A cysteine, set in a strand between acidic neighbors, marks this site on a polyketide cyclase/dehydrase/lipid transport protein from Pseudonocardiaceae. The binder is a helical minibinder of 65 residues. Every structure and every verdict on binding here comes from computation, not experiment.

Target sequence: MRLSTDLAAAPEDVWRHVTSFAGINDELRPLLSMTVPPALRGRAALDAAAPAVPVRLGRSVLLLFGVLPVECDDIGLVEFEPPHRFLERSRMLTADVWEHERTVAPLPAGHCRVTDRVRFHARFPPAGLVLGWTVPRLFRHRHARLAARFGRSPAVS

Starting binder, the first working design: NIKELIEKFINKLEKLDDEVEKLEKRMAENPKFSEKSKYAVQEKYFLEYIRLMVEFLEEFFKEAQ

Folding the sequences together gives this model.
């Protein structure tokens, strides 16, 4: 799965937002929320800590509509290239492999392009069907949330 | 009380993930584990995951009444 969206905001502002749990949860709401791993409590953004990779950030639980715990996400960063790129490799209850690359690339006029690339391997066949349907729709929602927050870039669609 | 229920089940999911991780490590360290054994383990944890979801929903609807 690959998805890009052009935003009418500075790459640095978008990067700070998308590398914080507050920003990640702004992208996910109202469908999902993520708990903050204990080791990361009190951090504004990952970028401020500039972690040495590879690193395990800890467990986050995903809550459907903020109430139903549906997933445990053991988050790992394998590449971290602020302010432009990260590569996450995580373990989940429904997927033994979750890889997510996000890039924030500059565009003219001080705008930027956010690109997500996701690969996963489900632990069991029913999860594969659910993830195959859910993941693209979740990332479309996240990009719509980013566009609502930052504005879409009018130069490219 | 709903908050306490949510926290209870967050902890249960984390414990389930702990068990999965420990078993995956033991399987990687023991070359005698078969593909059949791996599938049996995956089925066990899938059923436990489903059971936790059902248990949460049952308790959630009791609190809503």
């Amino acid at each position: 799965m690959r998805l890009s969206t052009d935003l009418a905001a500075a790459p640095e502002d978008v990067w700070r937002h998308v590398t914080s749990f507050a920003g990640i949860n702004d992208e996910l709401r109202p469908l999902l929320s993520m708990t903050v791993p204990p080791a990361l409590r009190g951090r504004a953004a990952l970028d401020a800590a500039a972690p040495a990779v590879p690193v395990r950030l800890g467990r986050s639980v995903l809550l459907l509509f903020g109430v139903l715990p549906v997933e445990c996400d053991d988050i790992g960063l394998v590449e971290f290239e602020p302010p432009h790129r990260f590569l996450e490799r995580s373990r989940m209850l429904t997927a033994d492999v979750w890889e997510h690359e996000r890039t924030v690339a500059p565009l003219p006029a001080g705008h930027c392009r956010v690109t997500d690339r996701v690969r996963f391997h489900a632990r069991f066949p029913p999860a594969g069907l659910v993830l195959g349907w859910t993941v693209p729709r979740l990332f479309r929602h996240r990009h719509a949330r980013l566009a609502a927050r930052f504005g879409r870039s009018p130069a490219v669609s | 009380n709903i908050k306490e229920l949510i926290e209870k089940f967050i902890n249960k999911l984390e414990k389930l993930d702990d068990e999965v991780e420990k078993l995956e490590k033991r399987m990687a360290e023991n070359p005698k584990f078969s593909e059949k054994s791996k599938y049996a383990v995956q089925e066990k944890y899938f059923l436990e995951y489903i059971r936790l979801m059902v248990e949460f929903l049952e308790e959630f609807f009791k609190e809503a009444q």

What does Y49R do in the binder's second helix, where the tyrosine rests on target V70 and hydrogen-bonds to its backbone? The substitution is predicted to be very harmful, leaving the mutant without a reliable placement. A flexible, charged arginine probably cannot replace a ring that both covers nonpolar surface and positions a hydroxyl.

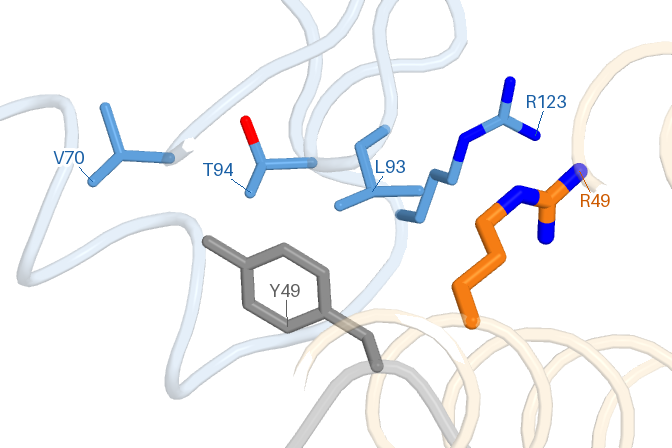
Y49R near target V70, L93, T94 and R123, with the old side chain gray, the new one orange and target residues blue. Each close-up shows one of several predicted models, with close polar atoms joined by dashes; the discussion ignores those that don't recur across predictions.

How does E14D fare in the first helix, where the glutamate lies against target V61? It ranks far worse, with no dependable pose. Aspartate keeps the charge but is a carbon shorter, so it may offer the valine too little nonpolar chain.

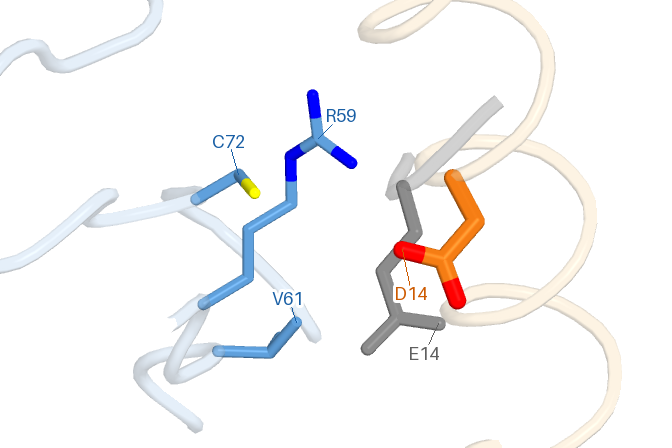
E14D, overlaid on the earlier pose, near target R59, V61 and C72.

What follows from combining I6Y, F46E, F56L and L57V? Binder I6 touches target L63 and V67, F46 meets F124 and P126, F56 covers V67, L68 and P69, and L57 grazes L68. The set is predicted to be very harmful, and the binder's position becomes uncertain. A charge facing F124 is one plausible cause, but no substitution can be singled out.

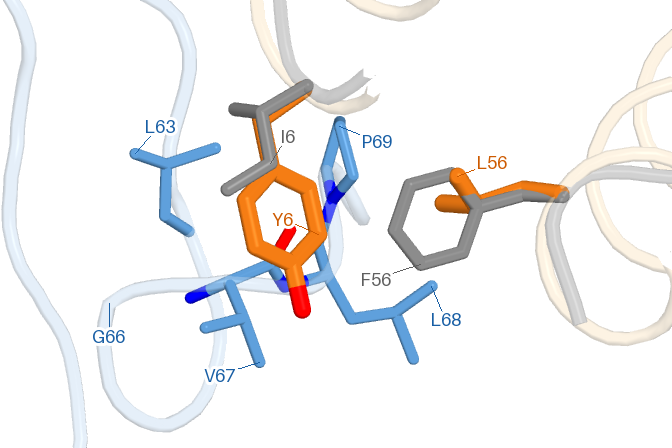
I6Y and F56L, overlaid on the earlier pose, near target L63, V67, L68 and P69.

What about F56G alone, which removes the ring lying over target V67, L68 and P69? This mutant ranks far better and becomes the working design. The glycine only brushes L68, but binder L13 gains target E71 and C72, and binder E14 gains R59. Binder D17 escapes the like charge of target D74, while binder E21 loses its salt bridges to R56 and R59. Removing the bulk may let the first helix settle more favorably along the strands.

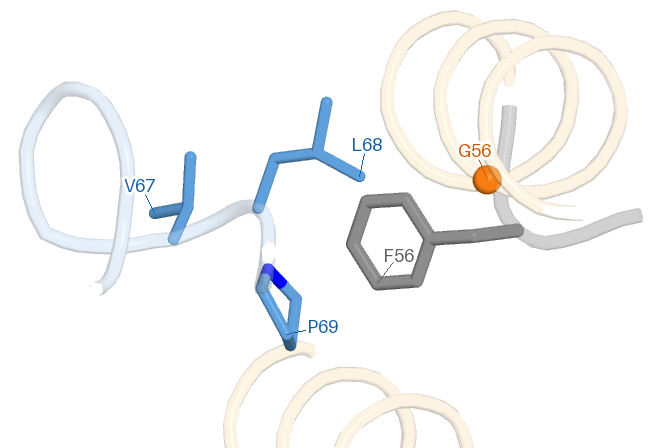
F56G near target V67, L68 and P69.

Binder Y49 now touches target L93 and T94 while bonding to the V70 backbone, so what does Y49L do? It ranks far worse, and no trustworthy pose emerges. Leucine is nonpolar but has neither ring nor hydroxyl. Taken with the arginine, this suggests that the position favors tyrosine's combination of the two.

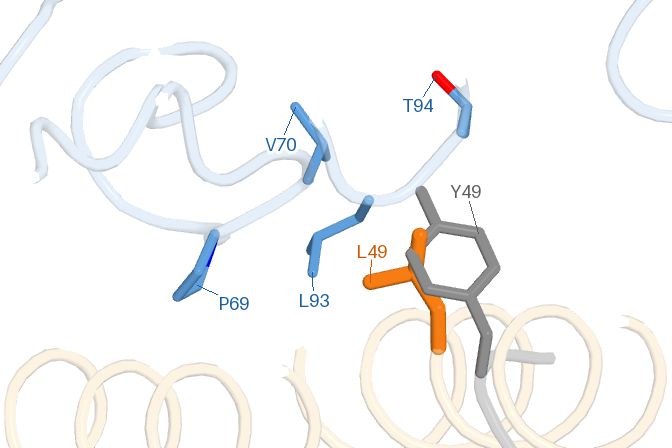
Y49L near target P69, V70, L93 and T94.

What happens with L16R, at a leucine that leans on target L93? The prediction is that it is very harmful, with the binder no longer placed reliably. Pressing a charge against a nonpolar side chain is probably costly.

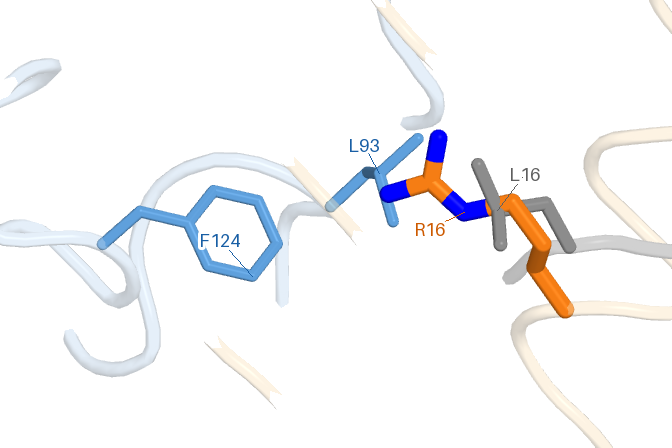
L16R, overlaid on the earlier pose, near target L93 and F124.

How do E14L, D17Y, Y45L and G56F fare together? Binder E14 contacts target R59 and V61, with a backbone hydrogen bond to R59. D17 touches C72 and forms salt bridges with R59 and R91, plus a backbone hydrogen bond to R91. Y45 meets F124, and G56 grazes L68. The set is predicted to be harmless, ranking about the same, and is not kept. L14 adds C72, and Y17 spreads over R59, C72, D74 and R91 to L93, hydrogen-bonding to D74. L45 keeps F124, and F56 again covers V67 to P69. Gains in the first helix may be offset by the returning phenylalanine.

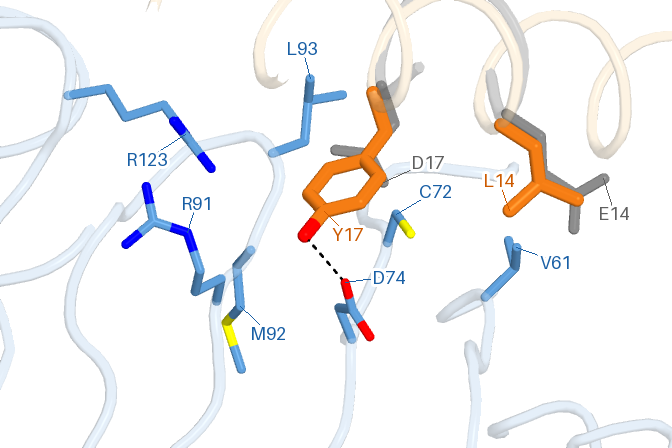
D17Y and E14L near target V61, C72, D74, R91, M92 and L93.

What is the effect of I10W, where the isoleucine nestles among target V61, L63 and P69? The mutant ranks far worse. The pose shifts, carrying the tryptophan over to R59, C72, D74 and R91 to L93. Binder F9 and L13 lose target P69, and binder I6 loses V67. The ring is probably too large for the isoleucine's place.

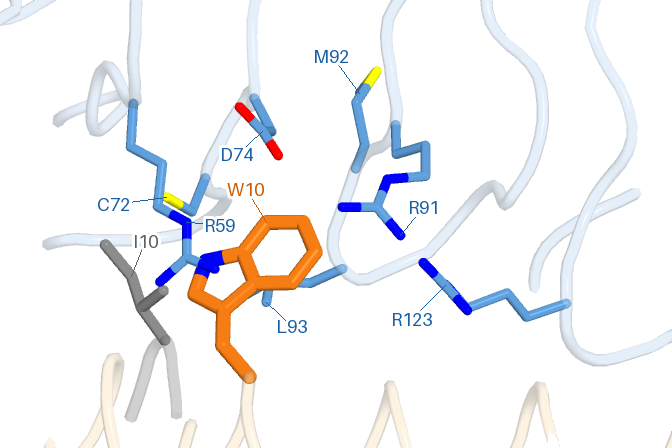
I10W, with the old binder overlaid on the new pose, near target R59, C72, D74, R91 and L93.

Binder L13 spans target P69, V70, E71, C72 and L93, so how does L13I compare? It ranks worse. Isoleucine keeps only C72 and L93, and the salt bridge from binder D18 to target R59 disappears. Branching nearer the backbone seems to give the wrong shape for reaching along the strand.

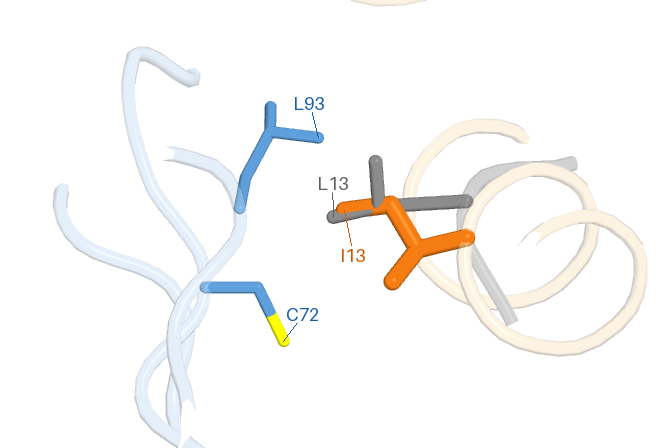
L13I, with the old binder overlaid on the new pose, near target C72 and L93.

And M53I, at the methionine resting on target V70? This one is predicted to be very harmful. Isoleucine still touches V70, so the contacts do not explain the drop, though methionine's flexible, unbranched chain may fit more easily.

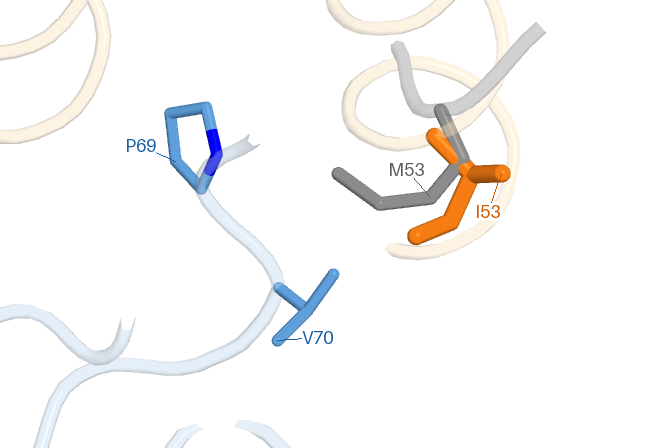
M53I near target P69 and V70.

What comes of I6V, I10K, L16K and F60L together? Binder I6 touches target V67, I10 meets V61, L63 and P69, L16 meets L93, and F60 covers V67 and L68. The mutant ranks far worse and has no well-defined position. Lysines facing nonpolar surface are likely suspects, but the smaller side chains could also contribute.

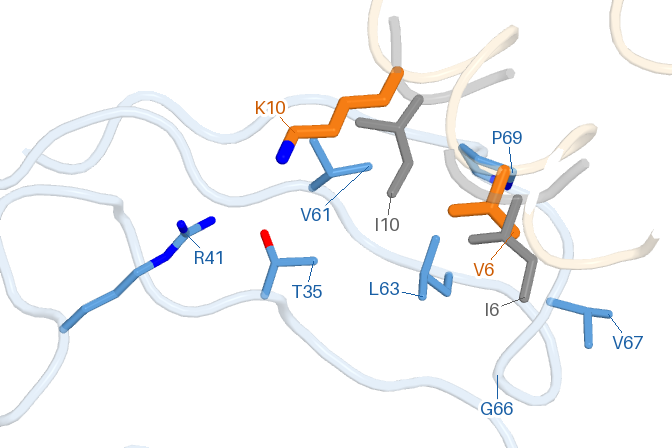
I10K and I6V, overlaid on the earlier pose, near target V61, L63, V67 and P69.

How does E24P do, replacing a glutamate that pairs with target R123 but sits near the like-charged D96? It is predicted to be very harmful, and the pose becomes unreliable. Proline cannot donate a backbone hydrogen bond, so distortion of the helix may matter more than the lost salt bridge.

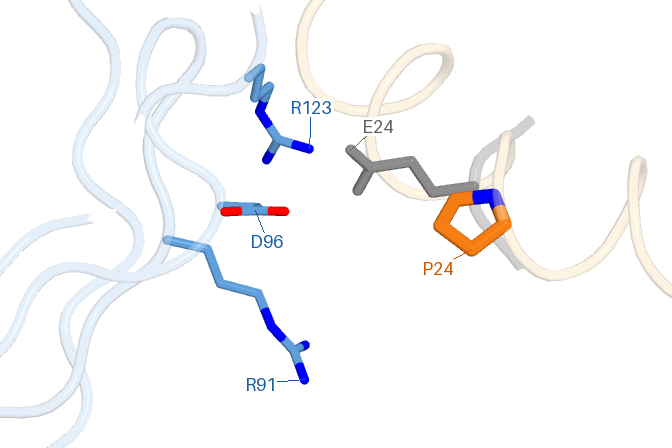
E24P near target R91, D96 and R123.

What does F46W change, where the phenylalanine lies against target F124 and P126? The mutant ranks far worse. Tryptophan keeps those contacts and adds T94 and A127, while binder V20 loses target L93. The larger ring may prop the binder away, so extra contacts need not mean a better fit.

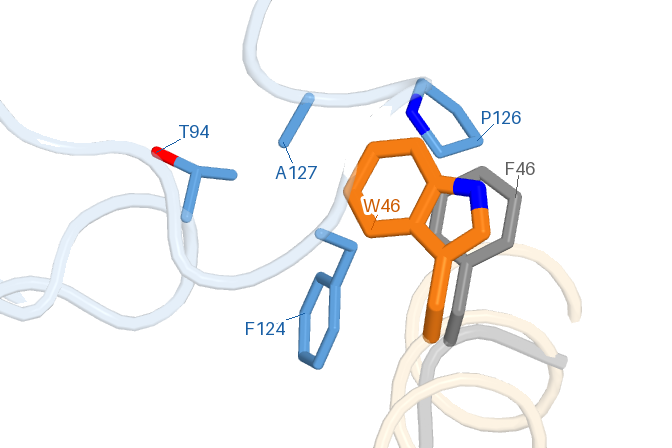
F46W near target T94, F124, P126 and A127.

What is the result of F9H, D17H, E24A and G56F? Binder F9 touches target P69, D17 pairs with R59 and R91 beside C72, E24 pairs with R123, and G56 skims L68. Together they are predicted to be harmless, with little change in rank, and are not carried forward. H9 keeps P69, and H17 touches C72 and L93 while hydrogen-bonding to R59 and the R91 backbone. A24 hardly reaches R123, which binder E21 takes up, and F56 covers V67 to P69. Gains and losses may cancel.

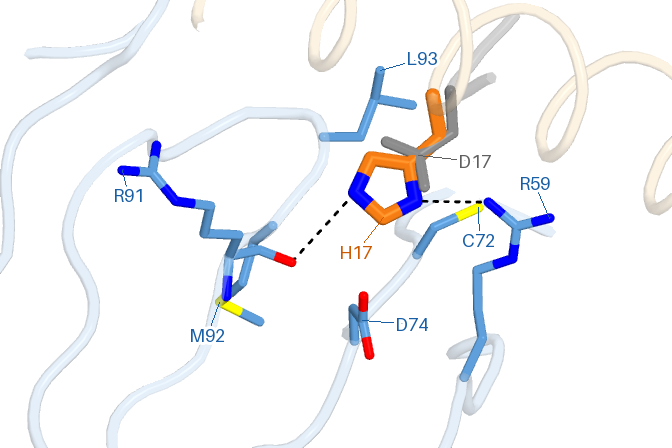
D17H near target R59, C72, D74, R91 and L93.

How about F9Y, E14L, D17Y and Q42K? Binder F9 rests on target P69, E14 on R59 and V61, and D17 on C72 between its arginine partners, while Q42 lightly touches R123 to P125. The combination is predicted to be helpful and becomes the working design. Y9 keeps P69, K42 stays peripheral, and L14 adds C72. Y17 covers R59, C72, D74, M92 and L93 and hydrogen-bonds to D74, while binder E21 gains salt bridges to R91 and R123. Fuller coverage around the cysteine is a plausible reason, although no substitution is isolated. The earlier mutant with L14 and Y17 only drew level, but it carried L45 and F56 and lacked Y9 and K42.

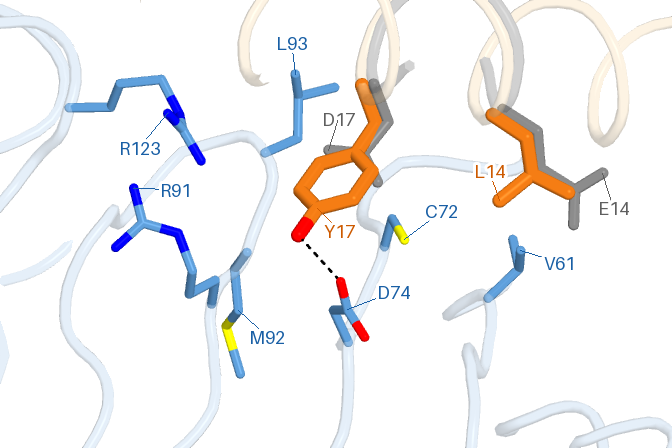
D17Y and E14L near target V61, C72, D74, M92, L93 and R123.

What do K15A, E24A, F60Y and F61K do together? Binder K15 and F61 have no lasting target contact, E24 pairs with R123, and F60 lies on V67 and L68. The mutant ranks far worse, without a credible pose. A hydroxyl may be unwelcome on that nonpolar patch, or F61 may support the binder's own fold, but the causes cannot be separated.

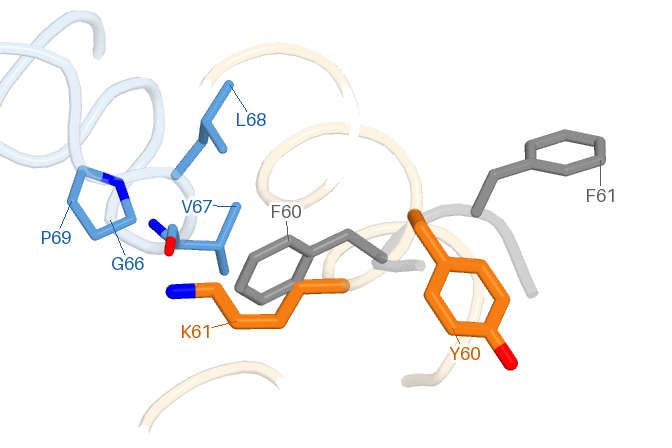
F60Y and F61K, overlaid on the earlier pose, near target G66, V67, L68 and P69.

Where do L14M, Y17L, Y49M and L57Y lead? Binder L14 touches target R59, V61 and C72, Y17 bonds to D74, Y49 bonds to the V70 backbone, and L57 rests on L68. The set is predicted to be very harmful. M14 has just a backbone hydrogen bond to R59, and Y57 scarcely meets L68. L17 and M49 both still touch L93, but the tyrosines' hydrogen bonds are gone, which probably contributes.

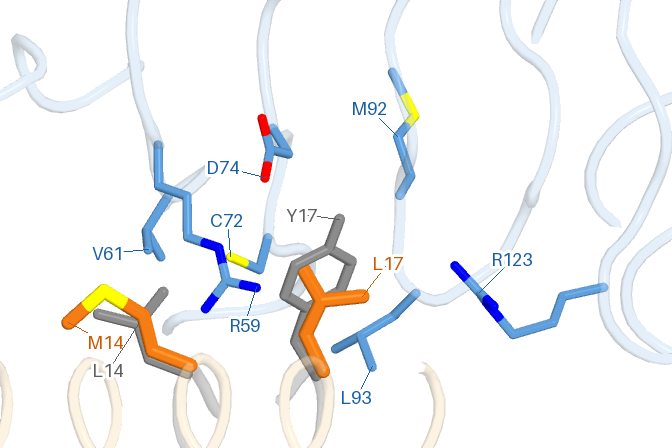
Y17L and L14M near target R59, V61, C72, D74 and L93.

What happens with I2Y, Y17D, Y49L and M53I? Binder I2 grazes target V67, Y17 and Y49 bond to D74 and the V70 backbone respectively, and M53 rests on V70. The mutant ranks worse and is set aside. Y2 makes no lasting contact, D17 regains salt bridges to R59 and R91, L49 touches only L93, and I53 stays on V70. Losing the tyrosines may again be costly. Yet Y49L and M53I each caused a large drop alone in the previous working design, so their effects seem to depend on context.

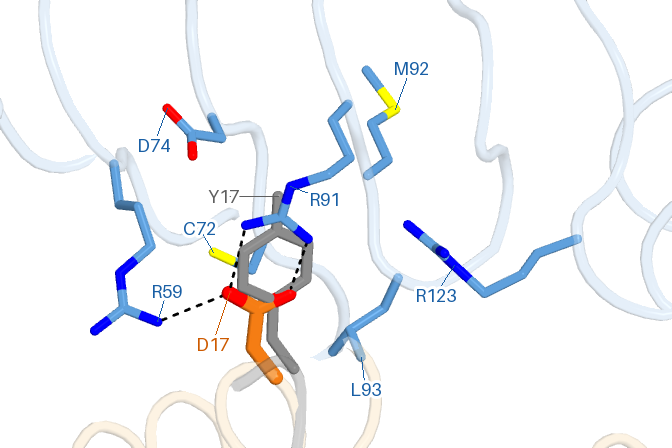
Y17D near target R59, C72, D74, R91 and L93.

The best design overall carries F56G together with F9Y, E14L, D17Y and Q42K. It ranks far better than the start, and its interface is predicted with confidence.

Final sequence: NIKELIEKYINKLLKLYDEVEKLEKRMAENPKFSEKSKYAVKEKYFLEYIRLMVEGLEEFFKEAQ

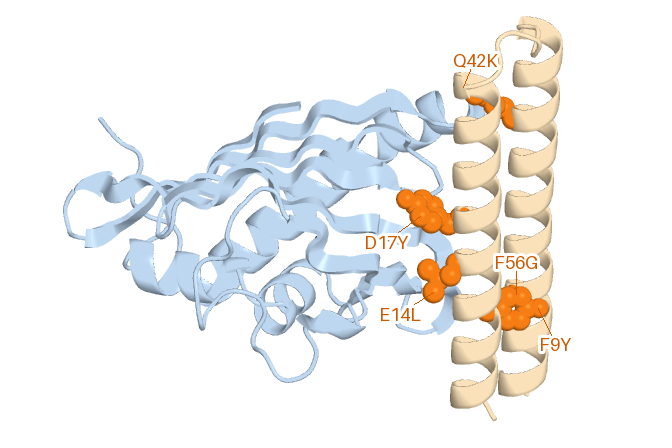
The whole final complex, with the target pale blue, the binder pale orange and side chains that differ from the start as orange spheres.

The predictions favor closely fitted nonpolar side chains along the target's strands: binder I10 among V61, L63 and P69, L13 along P69 to E71, L16 on L93, and M53 on V70. Binder I6 and F60 cover the area around target V67, and F46 suits F124 and P126. Tyrosine is favored at binder position 49, bonding to the V70 backbone, and glycine at 56 gives the clearest single gain. Binder L14 and Y17 cover target C72, with the tyrosine bonding to D74, though their support comes only from a combination. Acidic binder residues 18, 21 and 24 meet the target's arginines R59, R91 and R123.

The predictions argue against charges facing the nonpolar patches, tryptophan at binder positions 10 or 46, isoleucine at 13 or 53, aspartate at 14, and proline within the first helix. On this surface, they reward fit more than bulk.